Side-chain swaps in a nanobody against a NifU-like protein

The target is a NifU-like nitrogen fixation protein from the Parcubacteria group, or possibly one domain of it.

Target sequence: MDEKLKYMPKDTLQTKIERFFREFIKPQIQLDGGDIHLVGIEPNEEGGYAVKVALDGACVGCSLSSITLHMGVEARLRQMFPEVRSVEVV

Starting nanobody, numbered sequentially along the chain: EVQLVESGGGLVQPGGSLTLSCAASGFTFSSSAMAWYRQAPGKKRELVAGITDAGTAAYMDSVKGRFTISRDNAKNSVYLQMNSLRAEDTAVYYCATLRFPDDLSSIFPTADLWGQGTLVTVSS

The predicted pose of the binder on its target:
Amino acid sequence: MDEKLKYMPKDTLQTKIERFFREFIKPQIQLDGGDIHLVGIEPNEEGGYAVKVALDGACVGCSLSSITLHMGVEARLRQMFPEVRSVEVV
Amino acid sequence: EVQLVESGGGLVQPGGSLTLSCAASGFTFSSSAMAWYRQAPGKKRELVAGITDAGTAAYMDSVKGRFTISRDNAKNSVYLQMNSLRAEDTAVYYCATLRFPDDLSSIFPTADLWGQGTLVTVSS
């Protein structure tokens, strides 16, 4: 029953995603010389949330392929946080 | 009894187009991320394109702008539209499911199940 599901409050969801980025995502991205930051979380028109990220460039070695972003970061976030629909670069 | 069956391979001239299909069964297709890999003679198998369960597509740089991955959850199928084909695209193309580690040892998925492959030959 969909109405029995408890949605995580947006501020709590953002805090958990920030921790996940800091502890798991960023170290693996930084091994390849890039960096990624959580900017915010916005409602997705298809339901759920769009997680907005920034690819911060140290000018040296900063790289993030679409495979890494979508098949790595986005897919893993969706697995860990069912409220996440998409990851978008701002 | 998970099955992935590729089709649509063949011989095509440079600059031509081809559509690969992958029919899936035996798992919850709409919840699975899917990918196309390819293996050229004497080369290692490489990831070409992936698509999330939400339908977000991603591509290796060498095919970006020429290839389009898509899915149809009603038909349990994933597709690869290949345009502007080049000789270096000649390979056996494989459909695969993607699986994430149960723990946090990696944020990246690995291929779990493979189809048998379909041969694409780009030759004048």

Every structure and binding effect described here is a computational prediction, not a measurement.

The first trial is D103G, in CDR3, where Asp103 hydrogen-bonds through its backbone to the target's Arg76. For this variant, we'd expect binding on par with the starting design's. Glycine keeps that bond, which suggests the acidic side chain adds little in this pose. The starting design remains the incumbent, the best design so far and the one on which the next swap is made.

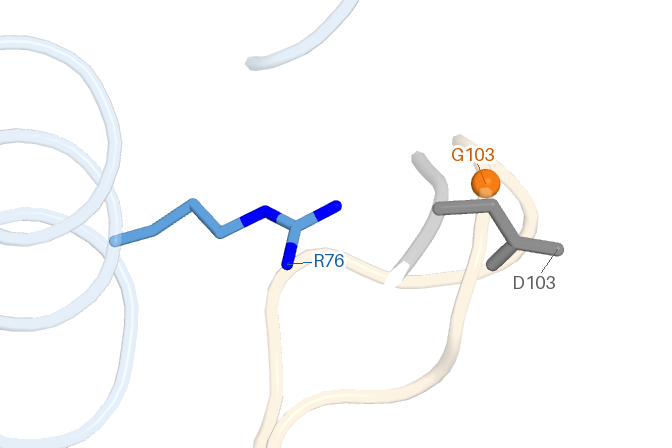
D103G beside the target's Arg76, with the old side chain in gray, the new residue in orange and the target in blue. These views use one predicted model apiece and draw its polar contacts as dashes; the description keeps to bonds found in a majority of the models.

Trial 2 pairs G50E in CDR2 with F100M in CDR3. Gly50 grazes the target's Met71, while Phe100 rests against its Ala75, Arg76 and Gln79. Together the swaps yield a looser predicted binder, and both are dropped. The model finds no reliable pose, so there are no new contacts to read. Glutamate may crowd a greasy spot with a charge, or flexible methionine may be a poor substitute for a flat ring.

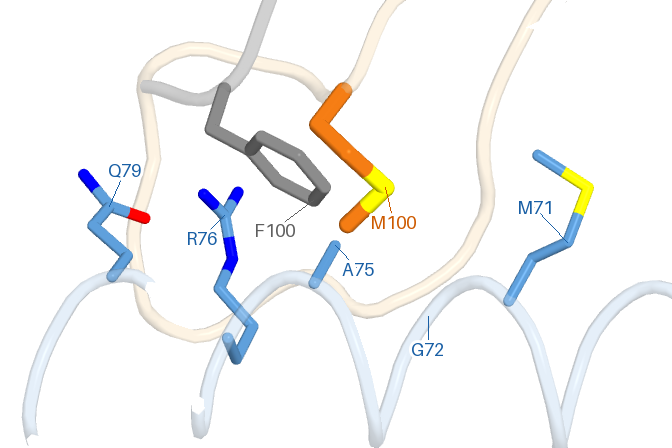
F100M with the target's Met71, Gly72, Ala75, Arg76 and Gln79.

Trial 3 combines A33V in CDR1 with S105Y in CDR3. Ala33 only brushes the target's Met71, and Ser105 its Gln28. Against the incumbent, the prediction is far stronger binding, and both swaps are carried forward. Tyr105 lies against the target's Phe20, Phe24, Arg76 and Met80, and its backbone hydrogen-bonds to Gln28. Val33 makes only faint contact with the target's Met71 and Ala75.

Other binder residues adjust too. Ala54 meets the target's Arg78 and Phe100 its Gly72, while Ser106 gains a backbone bond to the target's Arg76 and Asp103 loses one. Leu104 eases off the target's Phe24, and Ile107 off its Ile25. An aromatic ring covering a largely hydrophobic patch is a plausible reason for the gain, but neither swap is tested alone.

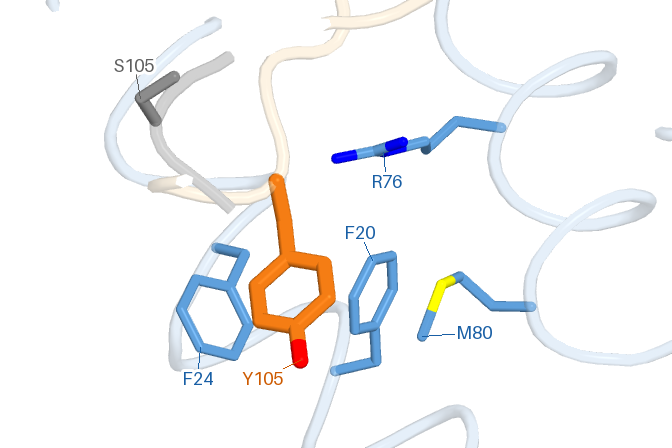
S105Y among the target's Phe20, Phe24, Arg76 and Met80, with the old binder laid onto the new pose.

Trial 4 is Y59F, which takes the hydroxyl off a CDR2 tyrosine whose backbone hydrogen-bonds to the target's Ser66. We'd expect this variant to bind about as well as the incumbent, which stays. Phe59 sits lightly against the target's Ser66 and Ile67 without that bond, so neither the bond nor the hydroxyl seems decisive.

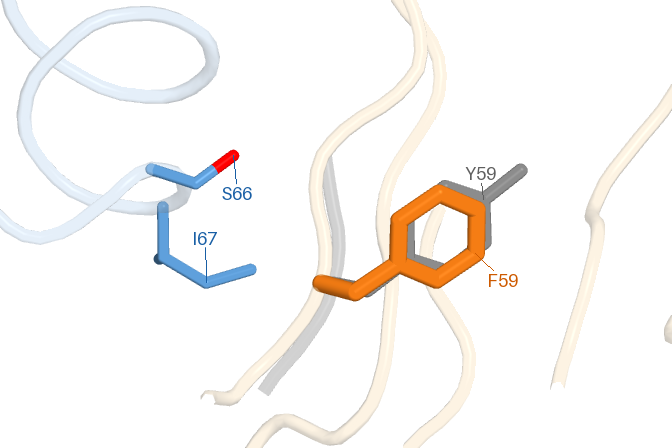
Y59F next to the target's Ser66 and Ile67.

Trial 5 makes Y105S and S106G. Tyr105 covers the target's patch around Phe20 and Phe24, and the Ser106 backbone bonds to the target's Arg76. Applied to this binder, the swaps yield looser predicted binding and are not kept. Ser105 retains the backbone bond to the target's Gln28 but gives up the ring's packing, and Gly106 only skims the target's Gln28 and Arg76. The binder's Leu104 settles onto the target's Phe24 and Met80, and Ile107 onto the target's Ile25, apparently without making up the difference. The result fits a useful role for tyrosine, though glycine may also loosen the loop.

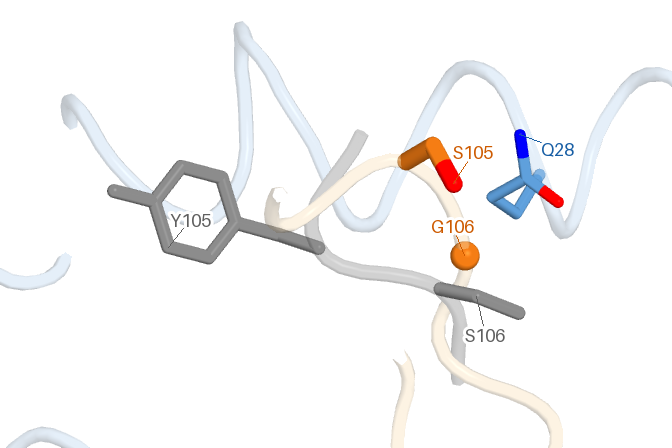
Y105S and S106G near the target's Gln28, with the old binder laid onto the new pose.

Trial 6 is T56Y, in CDR2. Thr56 nestles against the target's His70 and Glu74 and hydrogen-bonds to the latter. T56Y versus the incumbent: far weaker predicted binding, so threonine stays. No dependable pose emerges. A likely reading is that a site suited to a short hydroxyl-bearing residue cannot fit one that carries its hydroxyl at the far end of a ring.

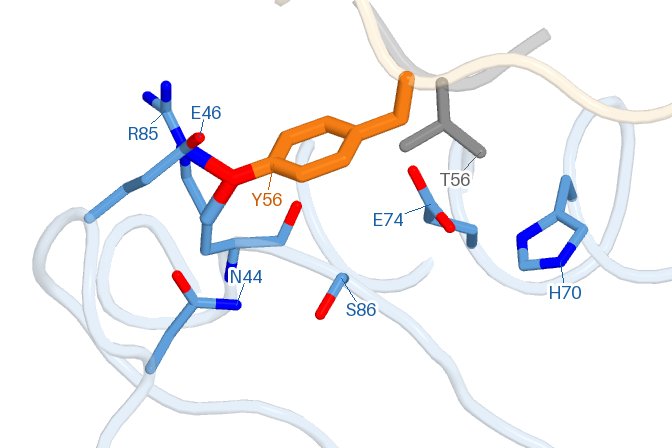
T56Y with target residues including His70, Glu74, Arg85 and Ser86.

Trial 7 tries T56H, replacing the same threonine at the target's His70 and Glu74. For this variant, we'd expect binding weaker than the incumbent's, and it is set aside. His56 still touches and hydrogen-bonds to the target's Glu74, but trades His70 for Ser86, while the binder's Thr52 gains contact with the target's Met71. Taken with the tyrosine result, this suggests that a compact shape matters here as well as the hydrogen bond.

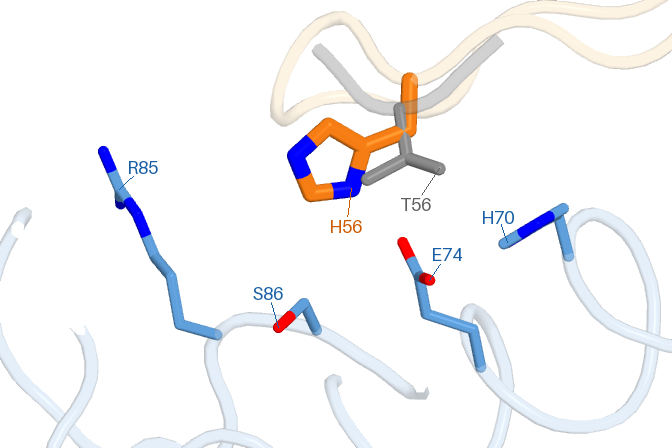
T56H with the target's His70, Glu74, Arg85 and Ser86.

Trial 8 joins Y105E to F108Y, both in CDR3. Tyr105 lies on the target's Phe20, Phe24, Arg76 and Met80, and Phe108 leans on its Gln28. The pair yields a binder predicted to be about equivalent to the incumbent, so nothing is carried forward. Glu105 keeps contact with the target's Phe24 and the backbone bond to Gln28, and adds a salt bridge to Arg76. Tyr108 hydrogen-bonds to the target's Asp32 and Gln28 backbone, and the binder's Leu104 gains a backbone bond to the target's Arg76. New polar contacts may be offsetting lost aromatic packing, although either swap could be masking the other's effect.

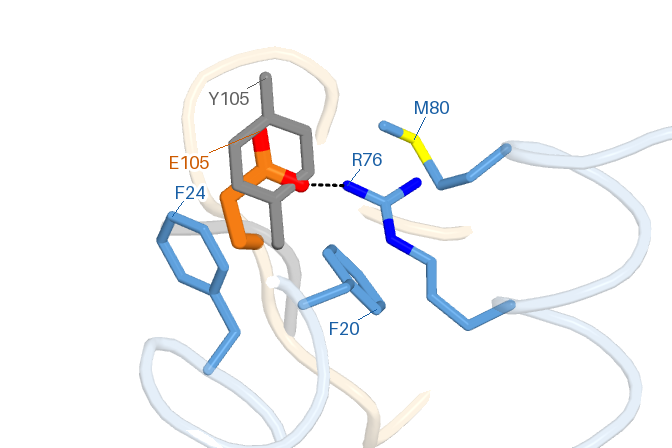
Y105E among the target's Phe20, Phe24, Arg76 and Met80.

Trial 9 is G50S with S106N. Gly50 lies just within reach of the target's Ile67 and Met71, and Ser106 makes its backbone bond to the target's Arg76. Compared with the incumbent, modelled binding is far weaker, and both swaps are discarded. The binder cannot be placed with confidence. Perhaps even serine is too large at position 50, or asparagine disturbs the shape of CDR3.

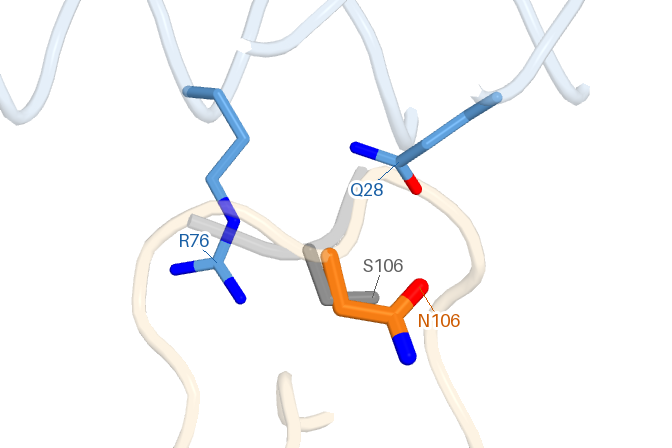
S106N beside the target's Gln28 and Arg76.

Trial 10 brings A58N in CDR2 together with F100D. Ala58 tucks among the target's Ser66, Ile67, His70 and Met71, and Phe100 covers its Gly72, Ala75 and Arg76. We'd expect far weaker binding than the incumbent's, so neither is kept. With no trustworthy pose, the explanation rests on chemistry. Both swaps put polar groups where nonpolar side chains were packed, and stripping water from those groups is probably costly.

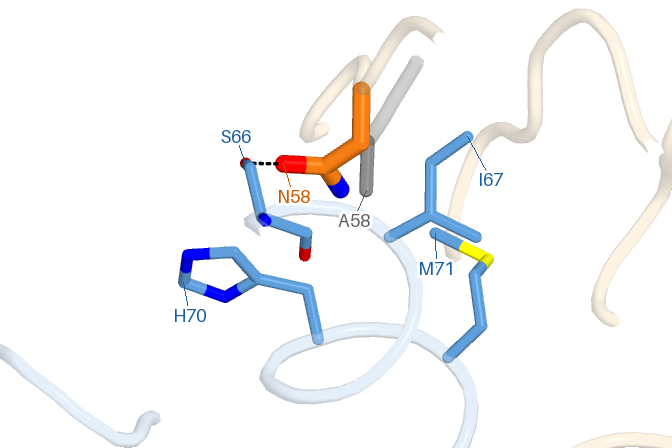
A58N among the target's Ser66, Ile67, His70 and Met71.

Trial 11 is A57P, at a CDR2 alanine that only grazes the target's His70. The swap yields a tighter predicted binder, which becomes the incumbent. Pro57 touches that histidine just as lightly, so its own contacts don't explain the gain. Elsewhere, the binder's framework Met60 comes against the target's Ile67, and Tyr105 loses its packing against the target's Arg76. Proline restricts the backbone and may steady the binder's Thr56 and Ala58 on either side.

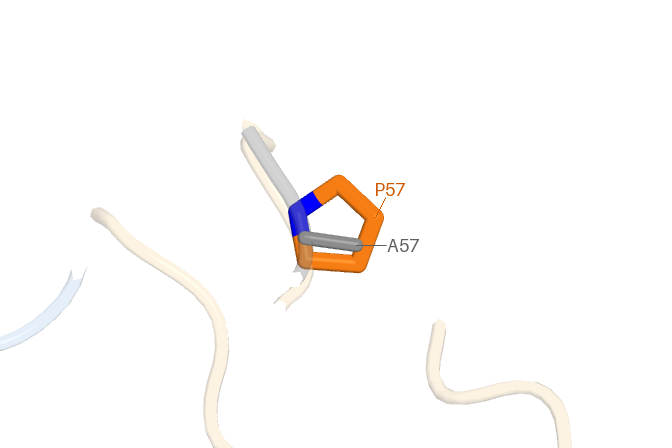
A57P, with no target residue close enough to be drawn.

Trial 12 makes A54G in CDR2 and L104G in CDR3. Ala54 rests on the target's Arg78, while Leu104 now only brushes its Phe24 and Gln28. This pair versus the incumbent: stronger in the prediction, and both are carried forward. Gly54 scarcely reaches the target's Arg78, and Gly104 skims its Phe20, Arg76 and Met80. The binder's Asp103 gains a salt bridge to the target's Arg76, while Tyr105 lets go of the target's Met80 and Pro109 of its Met71. Shedding side chains may let the loops settle into a shape that allows the salt bridge, but the credit cannot be divided between the swaps.

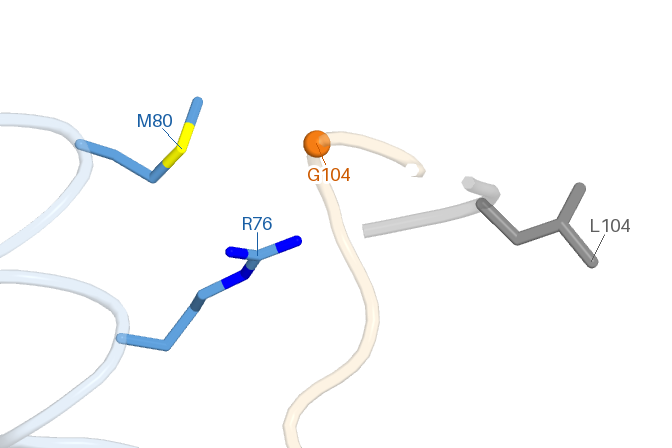
L104G near the target's Arg76 and Met80, with the old binder laid onto the new pose.

Trial 13 combines T52V in CDR2 with I107L in CDR3. Thr52 sits against the target's Met71. Ile107 fits among the target's Gln28, Ile29, Gly72 and Arg76, with a backbone bond to Gln28. For this variant, we'd expect much weaker binding, and the incumbent stands. Leu107 keeps all those contacts and adds the target's Ile25 and Val73, while Val52 merely grazes the target's Ala75. The binder's Asp53, however, loses its salt bridge to the target's Arg78, and Met60 leaves the target's Ile67. Thr56 gains a backbone bond to the target's Glu74 but no longer packs against it. Either swap may shift the binder enough to unseat CDR2, so extra contacts at one residue need not mean a better interface.

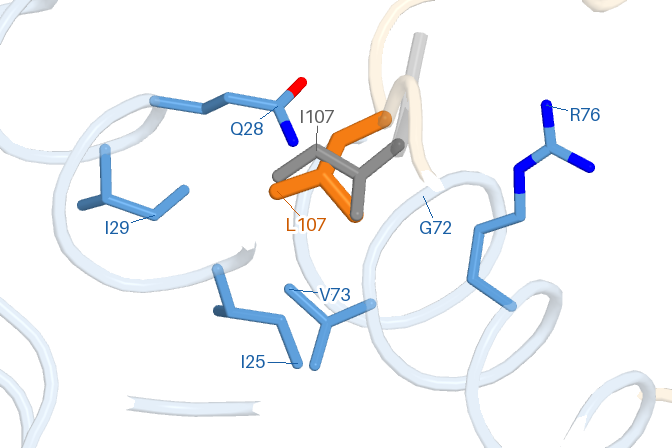
I107L among the target's Ile25, Gln28, Ile29, Gly72, Val73 and Arg76.

Trial 14 pairs G50W with F108Y. Gly50 is in slight contact with the target's Ile67 and Met71, and Phe108 now lies on its Gln28 and Asp32. These swaps yield a far looser predicted binder and are dropped. There is no convincing pose to inspect. Tryptophan is the likelier culprit, since F108Y appeared in a tolerated pair in trial 8 and every variant replacing Gly50 has fared worse, though always with a second swap present.

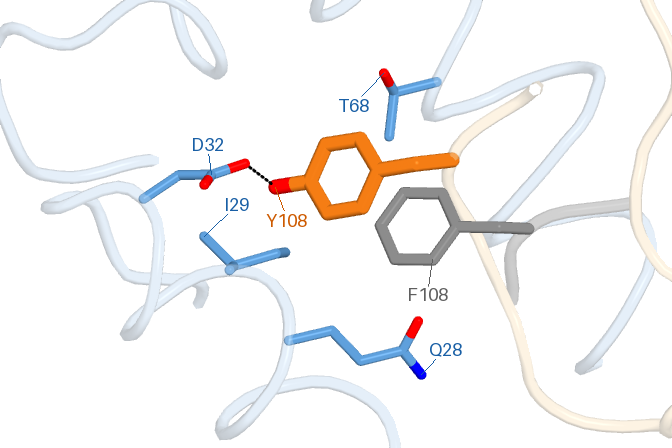
F108Y with the target's Gln28, Ile29, Asp32 and Thr68.

Trial 15 is I107Q alone, changing the isoleucine held among the target's Gln28, Ile29, Gly72 and Arg76. Against the incumbent, computed binding is far weaker, so isoleucine stays. Gln107 packs only against the target's Gln28. The binder's Phe100 leaves the target's Gly72, and the target's Arg76 loses both its backbone bond from Pro101 and its salt bridge with Asp103. The binder's Phe108 moves onto the target's Ile67 and Met71, and Pro109 onto that same methionine. Isoleucine probably anchors the loop between the target's helices in a way a polar amide cannot.

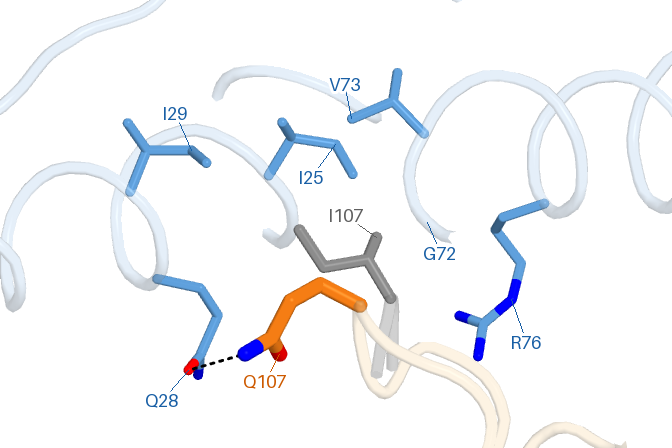
I107Q among the target's Ile25, Gln28, Ile29, Gly72, Val73 and Arg76.

Trial 16 makes G54A and F100P. Gly54 lightly touches the target's Arg78, and Phe100 covers its Gly72, Ala75 and Arg76. We'd expect this variant to bind far more weakly than the incumbent, and it is not kept. Ala54 has no steady target contact, and Pro100 only skims the target's Arg76 and Gln79. In CDR2, Thr56 loses its bond and packing with the target's Glu74, and Ala58 leaves the target's His70. New packing of the binder's Tyr105, Phe108 and Pro109 against the target's Gln28, Thr68 and Met71, respectively, does not compensate. Proline is the main suspect, since it removes the aromatic ring and constrains the loop, but G54A also undoes part of a favorable pair.

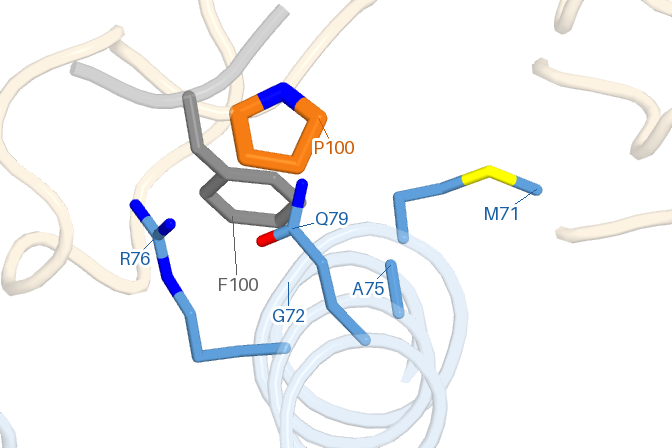
F100P with the target's Met71, Gly72, Ala75, Arg76 and Gln79.

Trial 17 is F100E with Y105I. Phe100 lies over the target's Gly72, Ala75 and Arg76, while Tyr105 rests on the target's Phe24 and bonds through its backbone to Gln28. Applied to the incumbent, the swaps yield a far looser binder in the prediction, and both are rejected. The model settles on no clear pose. Losing both rings probably removes too much packing, and the target's nearby Arg76 does not appear to make an acid welcome at position 100.

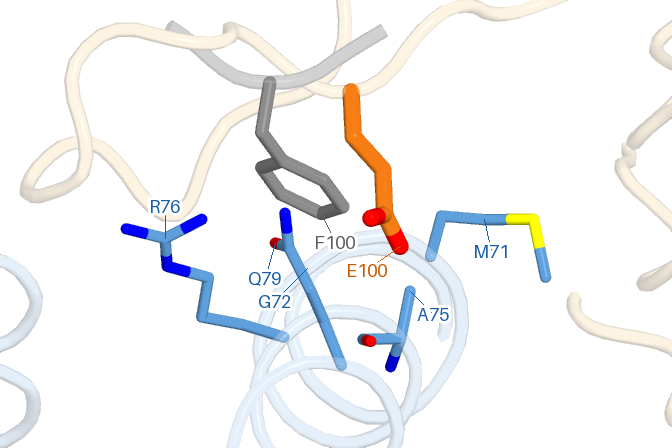
F100E with the target's Met71, Gly72, Ala75, Arg76 and Gln79.

The best design overall comes from trial 12 and carries A33V, A54G, A57P, L104G and S105Y. It is predicted to bind far more strongly than the starting nanobody, and its interface is modelled with confidence.

Final sequence: EVQLVESGGGLVQPGGSLTLSCAASGFTFSSSVMAWYRQAPGKKRELVAGITDGGTPAYMDSVKGRFTISRDNAKNSVYLQMNSLRAEDTAVYYCATLRFPDDGYSIFPTADLWGQGTLVTVSS

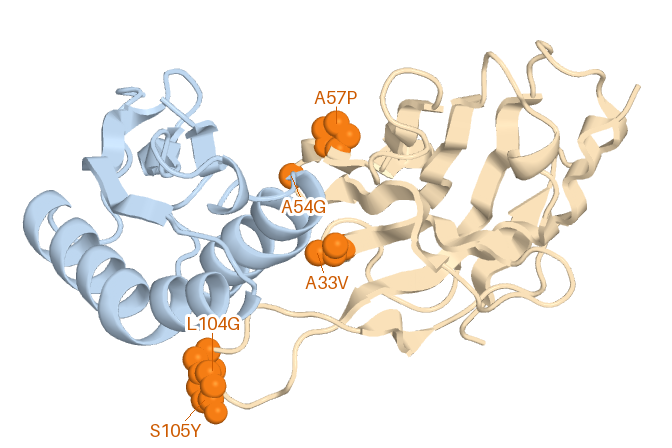
The whole final complex, with the target in pale blue, the binder in pale orange and the side chains that differ from the start as orange spheres.

Against this target, the predictions favor a CDR3 that lays nonpolar side chains on and between the helices. The clearest case is Ile107, among the target's Gln28, Ile29, Gly72 and Arg76. They also favor Phe100 over the target's Gly72, Ala75 and Arg76, and Tyr105 on its Phe24, although glutamate at 105 is tolerated alongside Tyr108. The binder's Phe108 covers the target's Gln28 and Asp32. The target's Arg76 is a polar hub, held by the binder's Asp103 and the backbones of Pro101 and Ser106.

In CDR2, the predictions favor compact residues: Thr56 bonding to the target's Glu74, Ala58 against its Ile67 and His70, Thr52 on its Met71, and acidic Asp53 paired with its Arg78. The binder's framework Leu47 and Met60 add hydrophobic cover for the target's Ile67. Proline at binder position 57 and the glycine pair at 54 and 104 seem to help through loop shape.

The predictions argue against rings at binder position 56 and polar glutamine at 107. On the less certain evidence of paired swaps, they also argue against adding a side chain at Gly50, replacing Phe100, putting asparagine at 58 or 106, or treating T52V with I107L as a harmless conservative change.